The target is glucosyl-3-phosphoglycerate phosphatase from Pseudomonadota.

Target sequence: MQLTRLFAIRHGETAWNRESRIQGQLDIPLNETGRWQAQRVALALRHEALAAIYSSDLSRARATAEPLAQALGLAVQTHAGLRERCFGVFQGHTWTELEQTHPEVVLAWKNRIPDYAPPGGESLLQLRERVEATFTELAARHPGQAIAVVAHGGVLDILYRTATRIDLQAPRAWAMANAAIHRLLWTADSGFALLSWGDTRHLEEADEAGPRDESAAA

Starting minibinder sequence: SSEDFRKVRKFLSQGRKMDVFRYVVALLKAKVGSPDERIRINDRLAAAFTDPEKFKETALQVLRDLE

Folding the sequences together gives this model.
């Protein structure tokens, strides 16, 4: 039986990550730190024998994948199924603003209500269906090979829960740092298994007066 | 522990390599503080995945090293 090795990566930092502003499927670009993080991802993975590099079609994910693709002589293959959860009408708002204007929305989000969908957006159940289908499709293309996939916080949270068999409503206890590298395996008969989660070793050299020194909180 | 060996040998005898990975990941998280070391150990297991004899040897050696 052949396995697929998966390097799943959260896109680099954006200005809206710093502001805790809901990006969803709005196309917000990487900030200066995010661009630096993308270069560090390339450095971390440039010696991996990757067969393909995928990203969501949102620019922050694609831009995070591009330095690695250039280093390996591969193209970034975009897939809309890798997009962040759509938050509909609430995209562009902060959670602090919504606490005041729509406390019921914040409560549904905090309690991870599976079938709640913001108007014009997706529920967690809809997101899970899309994420599981997309990652399975991509992994199944590559038996015996390794791939990289750049996606978003909500997408990777679903992937974690799928790989570890944790319920949608269970509180999150795992890291979701921008540009972190997560390692998984996939087989057709067993699905996903987690090897490691939250690798940020490639980001630690920011001690050398990188952008992180001026802007870093967690 | 002898319990860890018993469980991993059971999974191996049943051809359940992914359950071996899941078990080892949990054990390493409990016993190995270094994320770097946990990754290296899991990468070694993954590299042996297509060779059943090498995979078994590697998995059991990981358990011995953790005692």
């Amino acid at each position: 039986m052949q396995l697929t090795r998966l390097f799943a990566i959260r896109h680099g930092e954006t200005a809206w990550n710093r502001e805790s502003r809901i990006q969803g499927q709005l196309d917000i670009p990487l900030n200066e730190t995010g661009r630096w993080q993308a270069q560090r991802v390339a450095l971390a993975l440039r010696h991996e024998a990757l067969a393909a590099i995928y990203s969501s079609d949102l620019s922050r994910a694609r831009a995070t994948a591009e330095p690695l693709a250039q280093a390996l002589g591969l193209a970034v293959q975009t897939h809309a199924g890798l997009r962040e959860r759509c938050f509909g009408v609430f995209q562009g708002h902060t959670w602090t603003e919504l606490e005041q204007t729509h406390p019921e929305v914040v409560l549904a989000w905090k309690n991870r209500i599976p079938d709640y969908a913001p108007p014009g957006g997706e529920s967690l159940l809809q997101l899970r269906e899309r994420v599981e289908a997309t990652f399975t499709e991509l992994a199944a293309r590559h038996p015996g090979q390794a791939i990289a996939v750049v996606a978003h916080g909500g997408v990777l949270d679903i992937l974690y829960r799928t790989a570890t068999r944790i319920d949608l409503q269970a509180p999150r206890a795992w890291a979701m740092a921008n540009a972190a590298i997560h390692r998984l395996l996939w087989t057709a008969d067993s699905g996903f298994a987690l090897l490691s989660w939250g690798d940020t070793r490639h980001l630690e050299e920011a001690d050398e007066a990188g952008p992180r020194d001026e802007s870093a909180a967690a | 522990s002898s319990e860890d060996f018993r469980k991993v040998r059971k999974f191996l005898s049943q051809g359940r390599k992914m359950d071996v990975f899941r078990y080892v990941v949990a054990l390493l998280k409990a016993k190995v503080g270094s994320p770097d070391e946990r990754i290296r150990i899991n990468d070694r297991l993954a590299a042996a995945f297509t060779d059943p004899e090498k995979f078994k040897e590697t998995a059991l050696q990981v358990l011995r090293d953790l005692e």

All structures and effects on binding described here are computed, not measured.

The first trial puts tryptophan in place of Asp36, a residue in the binder's third helix that rests against the target's Arg201 and forms a salt bridge with it. With this mutation, the binder is predicted to bind about as tightly as before. Trp36 still lies against Arg201, and the binder's Val25 picks up a contact with the target's Leu194. The new packing may roughly make up for the lost charge pair. The starting design remains the parent sequence.

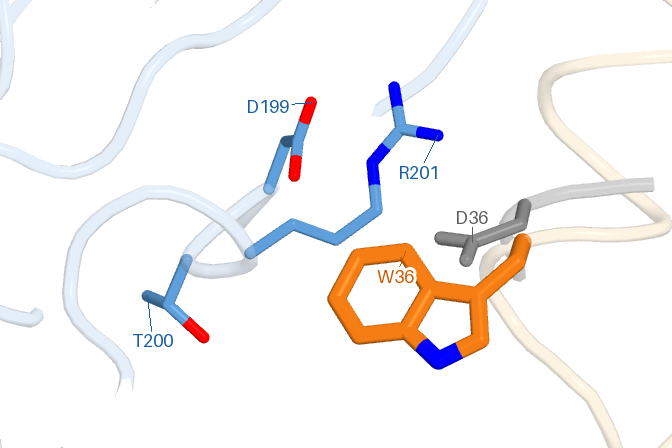
Tryptophan (orange) in place of Asp36 (gray), with target residues Asp199, Thr200 and Arg201 in blue. These views use one predicted model apiece and draw its polar contacts as dashes; the description keeps to bonds found in a majority of the models.

One turn along the helix comes proline in place of Ile39, which leans on the target's Arg183 and Ser196. In the prediction, this mutation seems to hurt binding, and it is dropped. The variant cannot be placed reliably on the target. Proline lacks the amide hydrogen a helix needs, so it probably disturbs the backbone as well as giving up the isoleucine's packing.

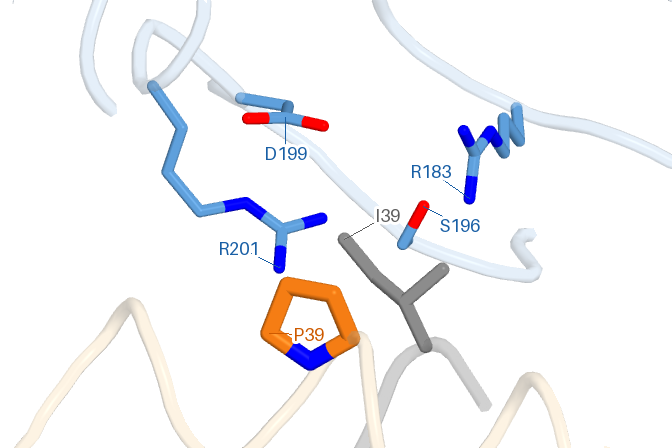
Proline in place of Ile39, with the target's Arg183, Ser196, Asp199 and Arg201.

Next is methionine in place of Ala46, farther along the third helix and in contact with the target's Leu185. Predicted binding strength is lower than for the parent sequence, so alanine stays. The modelled complex is too uncertain to show what Met46 touches, but a long, flexible side chain may be the wrong shape for this spot.

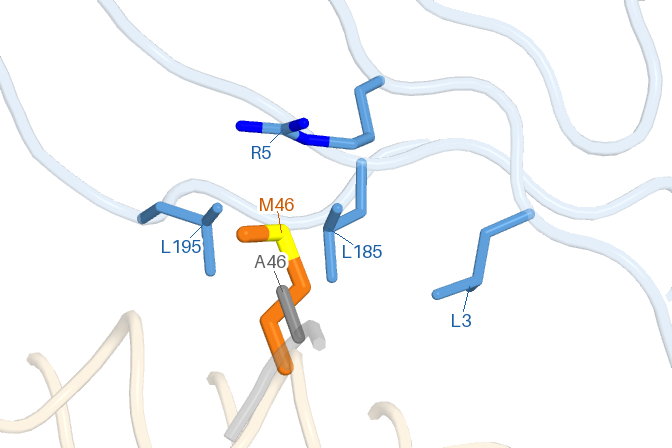
Methionine in place of Ala46, with the target's Leu3, Arg5, Leu185 and Leu195.

The binder's second helix then takes tyrosine in place of Arg22. This arginine hydrogen bonds to the target backbone at Ser190 and Phe192, although it sits near the like charge of the target's Arg165. The modelled grip loosens, and the mutation is set aside. No dependable binding arrangement emerges. Arginine can donate to several carbonyls at once, and losing that probably costs more than relieving the repulsion gains.

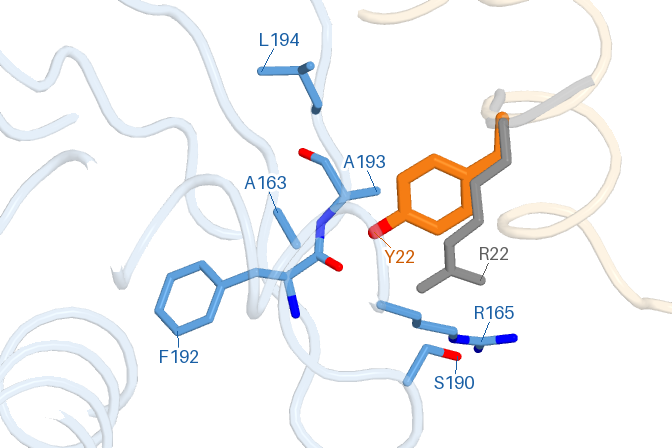
Tyrosine in place of Arg22, overlaid on the parent's pose, with target residues including Arg165, Ser190 and Phe192.

Back in the third helix, the next trial has isoleucine in place of Phe49, whose ring lies against the target's Leu3 and Thr187. With this mutation, the binder is predicted to bind less tightly, so phenylalanine is retained. The new contacts cannot be read with confidence; the shorter, branched side chain may fail to cover the surface that the ring does.

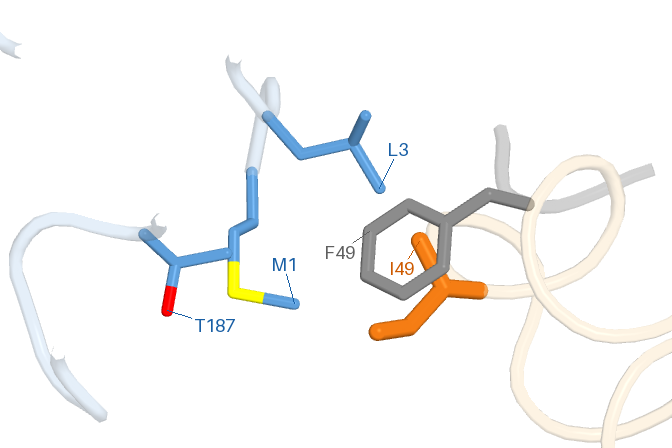
Isoleucine in place of Phe49, with the target's Met1, Leu3 and Thr187.

Glycine in place of Asp36 removes the side chain that pairs with the target's Arg201. This mutation is predicted to help binding, and it enters the parent sequence. Gly36 only grazes Arg201, so the contacts do not explain the gain. Taken with the tryptophan result, it suggests that the salt bridge contributes little on balance.

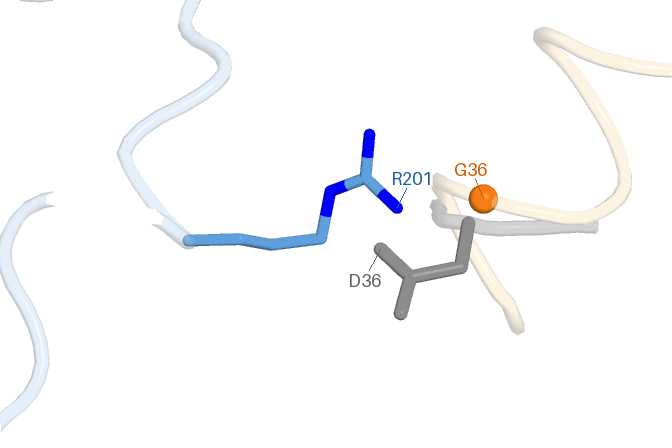
Glycine in place of Asp36, with the target's Arg201.

Isoleucine in place of Phe49 is now tried with Gly36 present, a background in which the ring touches the target's Met1 as well as Leu3 and Thr187. Computed binding strength is far lower than for the parent sequence, and Phe49 stays. Again the binder has no trustworthy placement. A loss in both backgrounds strengthens the inference that this patch prefers a broad, flat side chain.

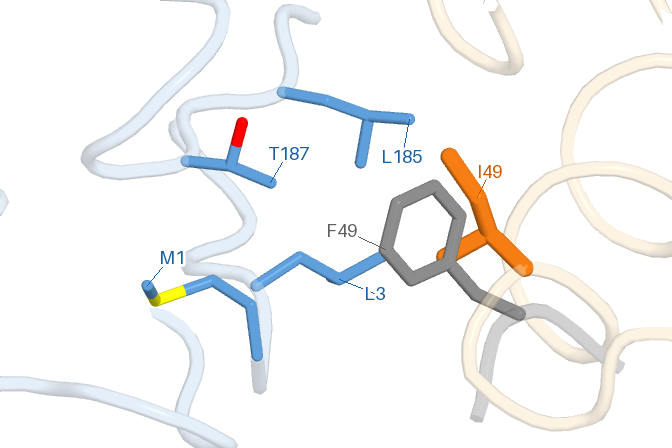
Isoleucine in place of Phe49, with the target's Met1, Leu3, Leu185 and Thr187.

The binder next receives tyrosine in place of Ile39, which in the current parent sequence contacts the target's Arg183. Its predicted grip loosens greatly, and the mutation is discarded. The model leaves the tyrosine's contacts unresolved. Since tyrosine is compatible with a helix, the likelier trouble here is that its ring does not fit where the compact isoleucine does.

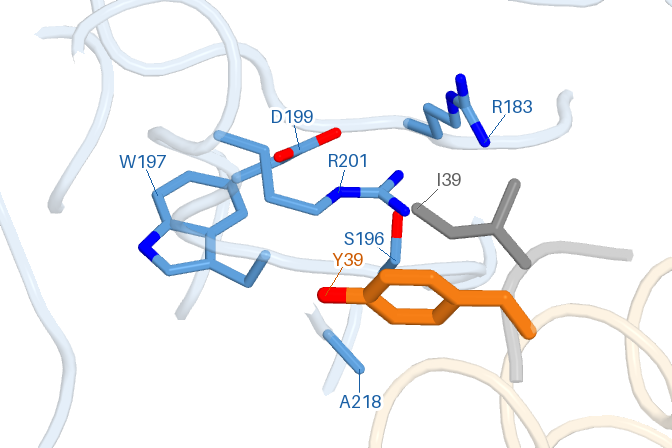
Tyrosine in place of Ile39, with target residues including Arg183, Ser196, Trp197 and Asp199.

Early in the third helix comes methionine in place of Pro35, which has no consistent contact with the target. With this mutation, the binder is expected to bind far more tightly, and Met35 is carried forward. The new side chain settles against the target's Asp199 and Arg201. Its reach probably adds useful packing, and removing proline may also let the local backbone adjust.

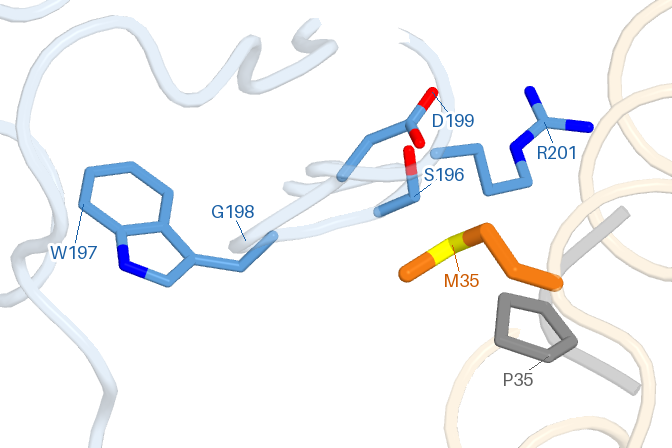
Methionine in place of Pro35, with the target's Ser196, Trp197, Gly198, Asp199 and Arg201.

Glycine in place of Met35 then changes that same residue, now lying on the target's Asp199 and Arg201. In the prediction, this seems to hurt binding badly, so methionine remains. Gly35 makes no lasting contact. The binder's Ile39 gains contacts with the target's Ser196 and Asp199, while the binder's Arg40 comes near the like charge of Arg201. Both glycine and methionine remove the proline, so the earlier gain most likely comes from the methionine side chain itself, although glycine may also weaken the helix.

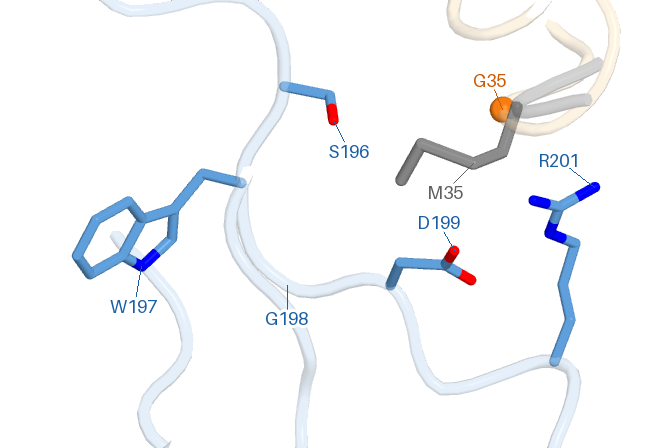
Glycine in place of Met35, with target residues Ser196 through Asp199 and Arg201.

The next trial puts isoleucine in place of Ala46, which at this stage only brushes the target's Leu3 and Leu185. Predicted binding strength is higher than for the parent sequence, and Ile46 is adopted. It nestles against the target's Arg5 and Leu185. Elsewhere in the binder, Met35 loses contact with the target's Arg201, and Asn42 loses its hydrogen bond to the target backbone at Leu195. Given the methionine result at position 46, shape seems to matter: a compact, branched side chain may fill the space with less freedom to lose.

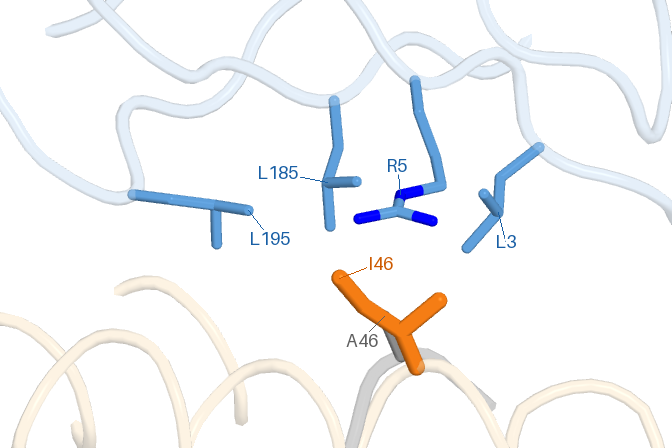
Isoleucine in place of Ala46, with the target's Leu3, Arg5, Leu185 and Leu195.

The binder is then altered by isoleucine in place of Arg22, which still bonds to the target backbone at Ser190 and Phe192, sits near Arg165 and now also rests on Ala193. The computed grip loosens, and arginine is kept. Ile22 makes only glancing contact with the target's Arg165 and Ala193, and the hydrogen bonds are gone. As with tyrosine, those bonds appear to be worth more than escaping the nearby positive charge.

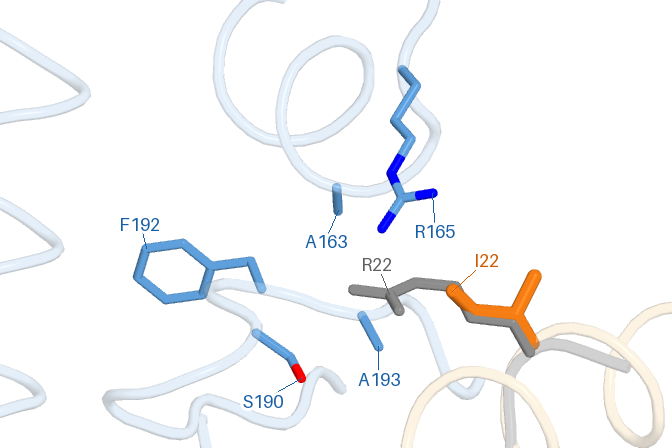
Isoleucine in place of Arg22, with the target's Ala163, Arg165, Ser190, Phe192 and Ala193.

Two mutations now arrive together: asparagine in place of Met18 and tyrosine in place of Ile46. Met18, in the second helix, spans the target's Leu185, Thr187, Ser190 and Ala193, while Ile46 meets its Arg5 and Leu185. The pair is predicted to hurt binding severely, and neither is kept. There is no reliable complex to inspect. A short polar residue could forfeit the methionine's packing, and tyrosine could crowd position 46, but their effects cannot be separated.

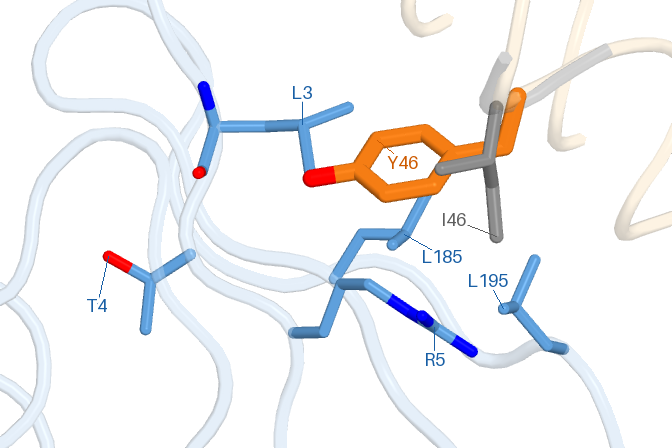
Tyrosine in place of Ile46, overlaid on the parent's pose, with target residues including Leu3, Arg5, Leu185 and Leu195.

Another pair lies wholly in the second helix: methionine in place of Phe21 and alanine in place of Val25. Both old residues touch the target's Leu195, and Phe21 also touches its Leu185. With these mutations, the binder is predicted to bind more tightly, and both join the parent sequence. Met21 and Ala25 keep the same partners. Meanwhile the binder's Met18 reaches the target's Trp186, Arg22 adds a hydrogen bond to the target's Ser190, and Met35 regains the target's Arg201. Less bulk may let the helices seat better, though neither mutation can be credited alone.

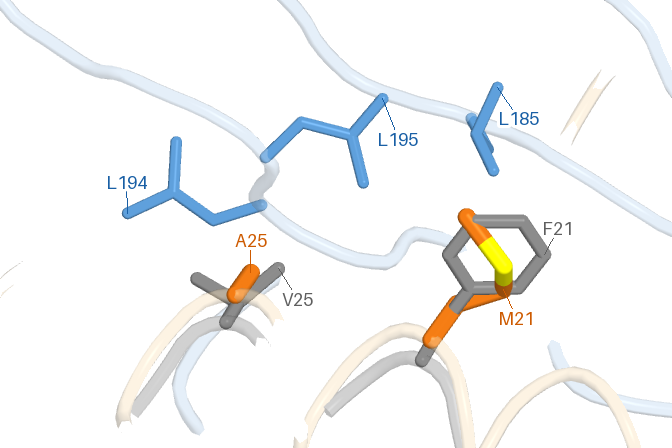
Methionine in place of Phe21 and alanine in place of Val25, with the target's Leu185, Leu194 and Leu195.

In the third helix, tryptophan in place of Ile46 is combined with histidine in place of Phe49. Ile46 contacts the target's Arg5 and Leu185, and Phe49 its Leu3 and Thr187. Modelled binding strength is lower than for the parent sequence, which stands unchanged. Trp46 lies against the target's Arg5, Gln145 and Leu185, His49 meets its Gln2 and Leu3, and both hydrogen bond to the Leu3 backbone. The binder's Lys17 also bonds to the backbone of the target's Met1, and Met35 trades the target's Arg201 for Gly198. However, Arg22 loses its added bond to Ser190, and the binder's Asp43 approaches the like charge of the target's Glu48. The pair may shift the binder enough to outweigh the new contacts, with each mutation's share unknown.

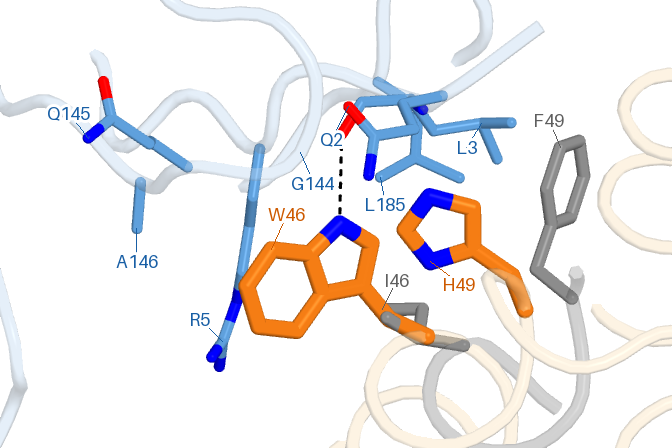
Tryptophan in place of Ile46 and histidine in place of Phe49, with target residues including Gln2, Leu3, Arg5, Gln145 and Leu185.

The best design overall therefore carries Met21, Ala25, Met35, Gly36 and Ile46. It is predicted to bind far better than the starting design, and its interface is modelled with confidence.

Final sequence: SSEDFRKVRKFLSQGRKMDVMRYVAALLKAKVGSMGERIRINDRLIAAFTDPEKFKETALQVLRDLE

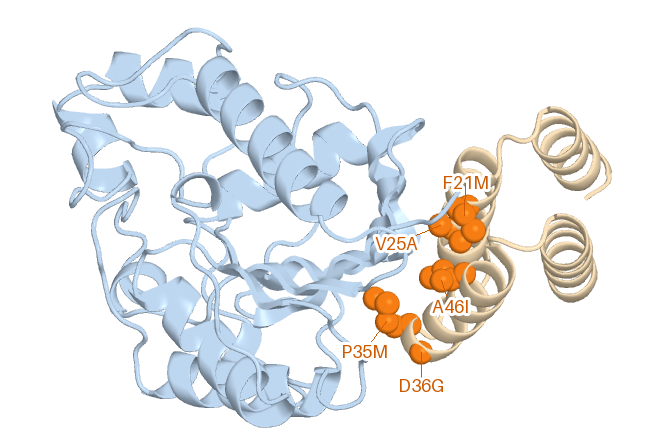
The final complex, with the target in pale blue, the binder in pale orange and side chains that differ from the start as orange spheres.

For this target, the predictions favor a binder that covers the strand residues Leu185 and Leu195 with nonpolar side chains of moderate size. The binder's second helix supplies Met18 and the pairing of Met21 with a small Ala25, while its third supplies a compact, branched Ile46, with Asn42 also resting on Leu195. Around that core, they favor a phenylalanine ring at position 49 against the target's Leu3 and Thr187, isoleucine at 39 against its Arg183, and a long methionine at 35 reaching its Asp199 and Arg201, followed by glycine at 36.

The favored polar anchor is the binder's Arg22, bonded to the target backbone at Ser190 and Phe192 despite the like charge nearby. The binder's Asp43 also forms a salt bridge with the target's Arg5, though no trial tests its worth. The predictions argue against proline or glycine at 35, proline or tyrosine at 39, tyrosine or isoleucine at 22, methionine at 46 and isoleucine at 49. Large aromatics at 46, asparagine at 18 and histidine at 49 also look unfavorable, but that evidence comes only from paired mutations.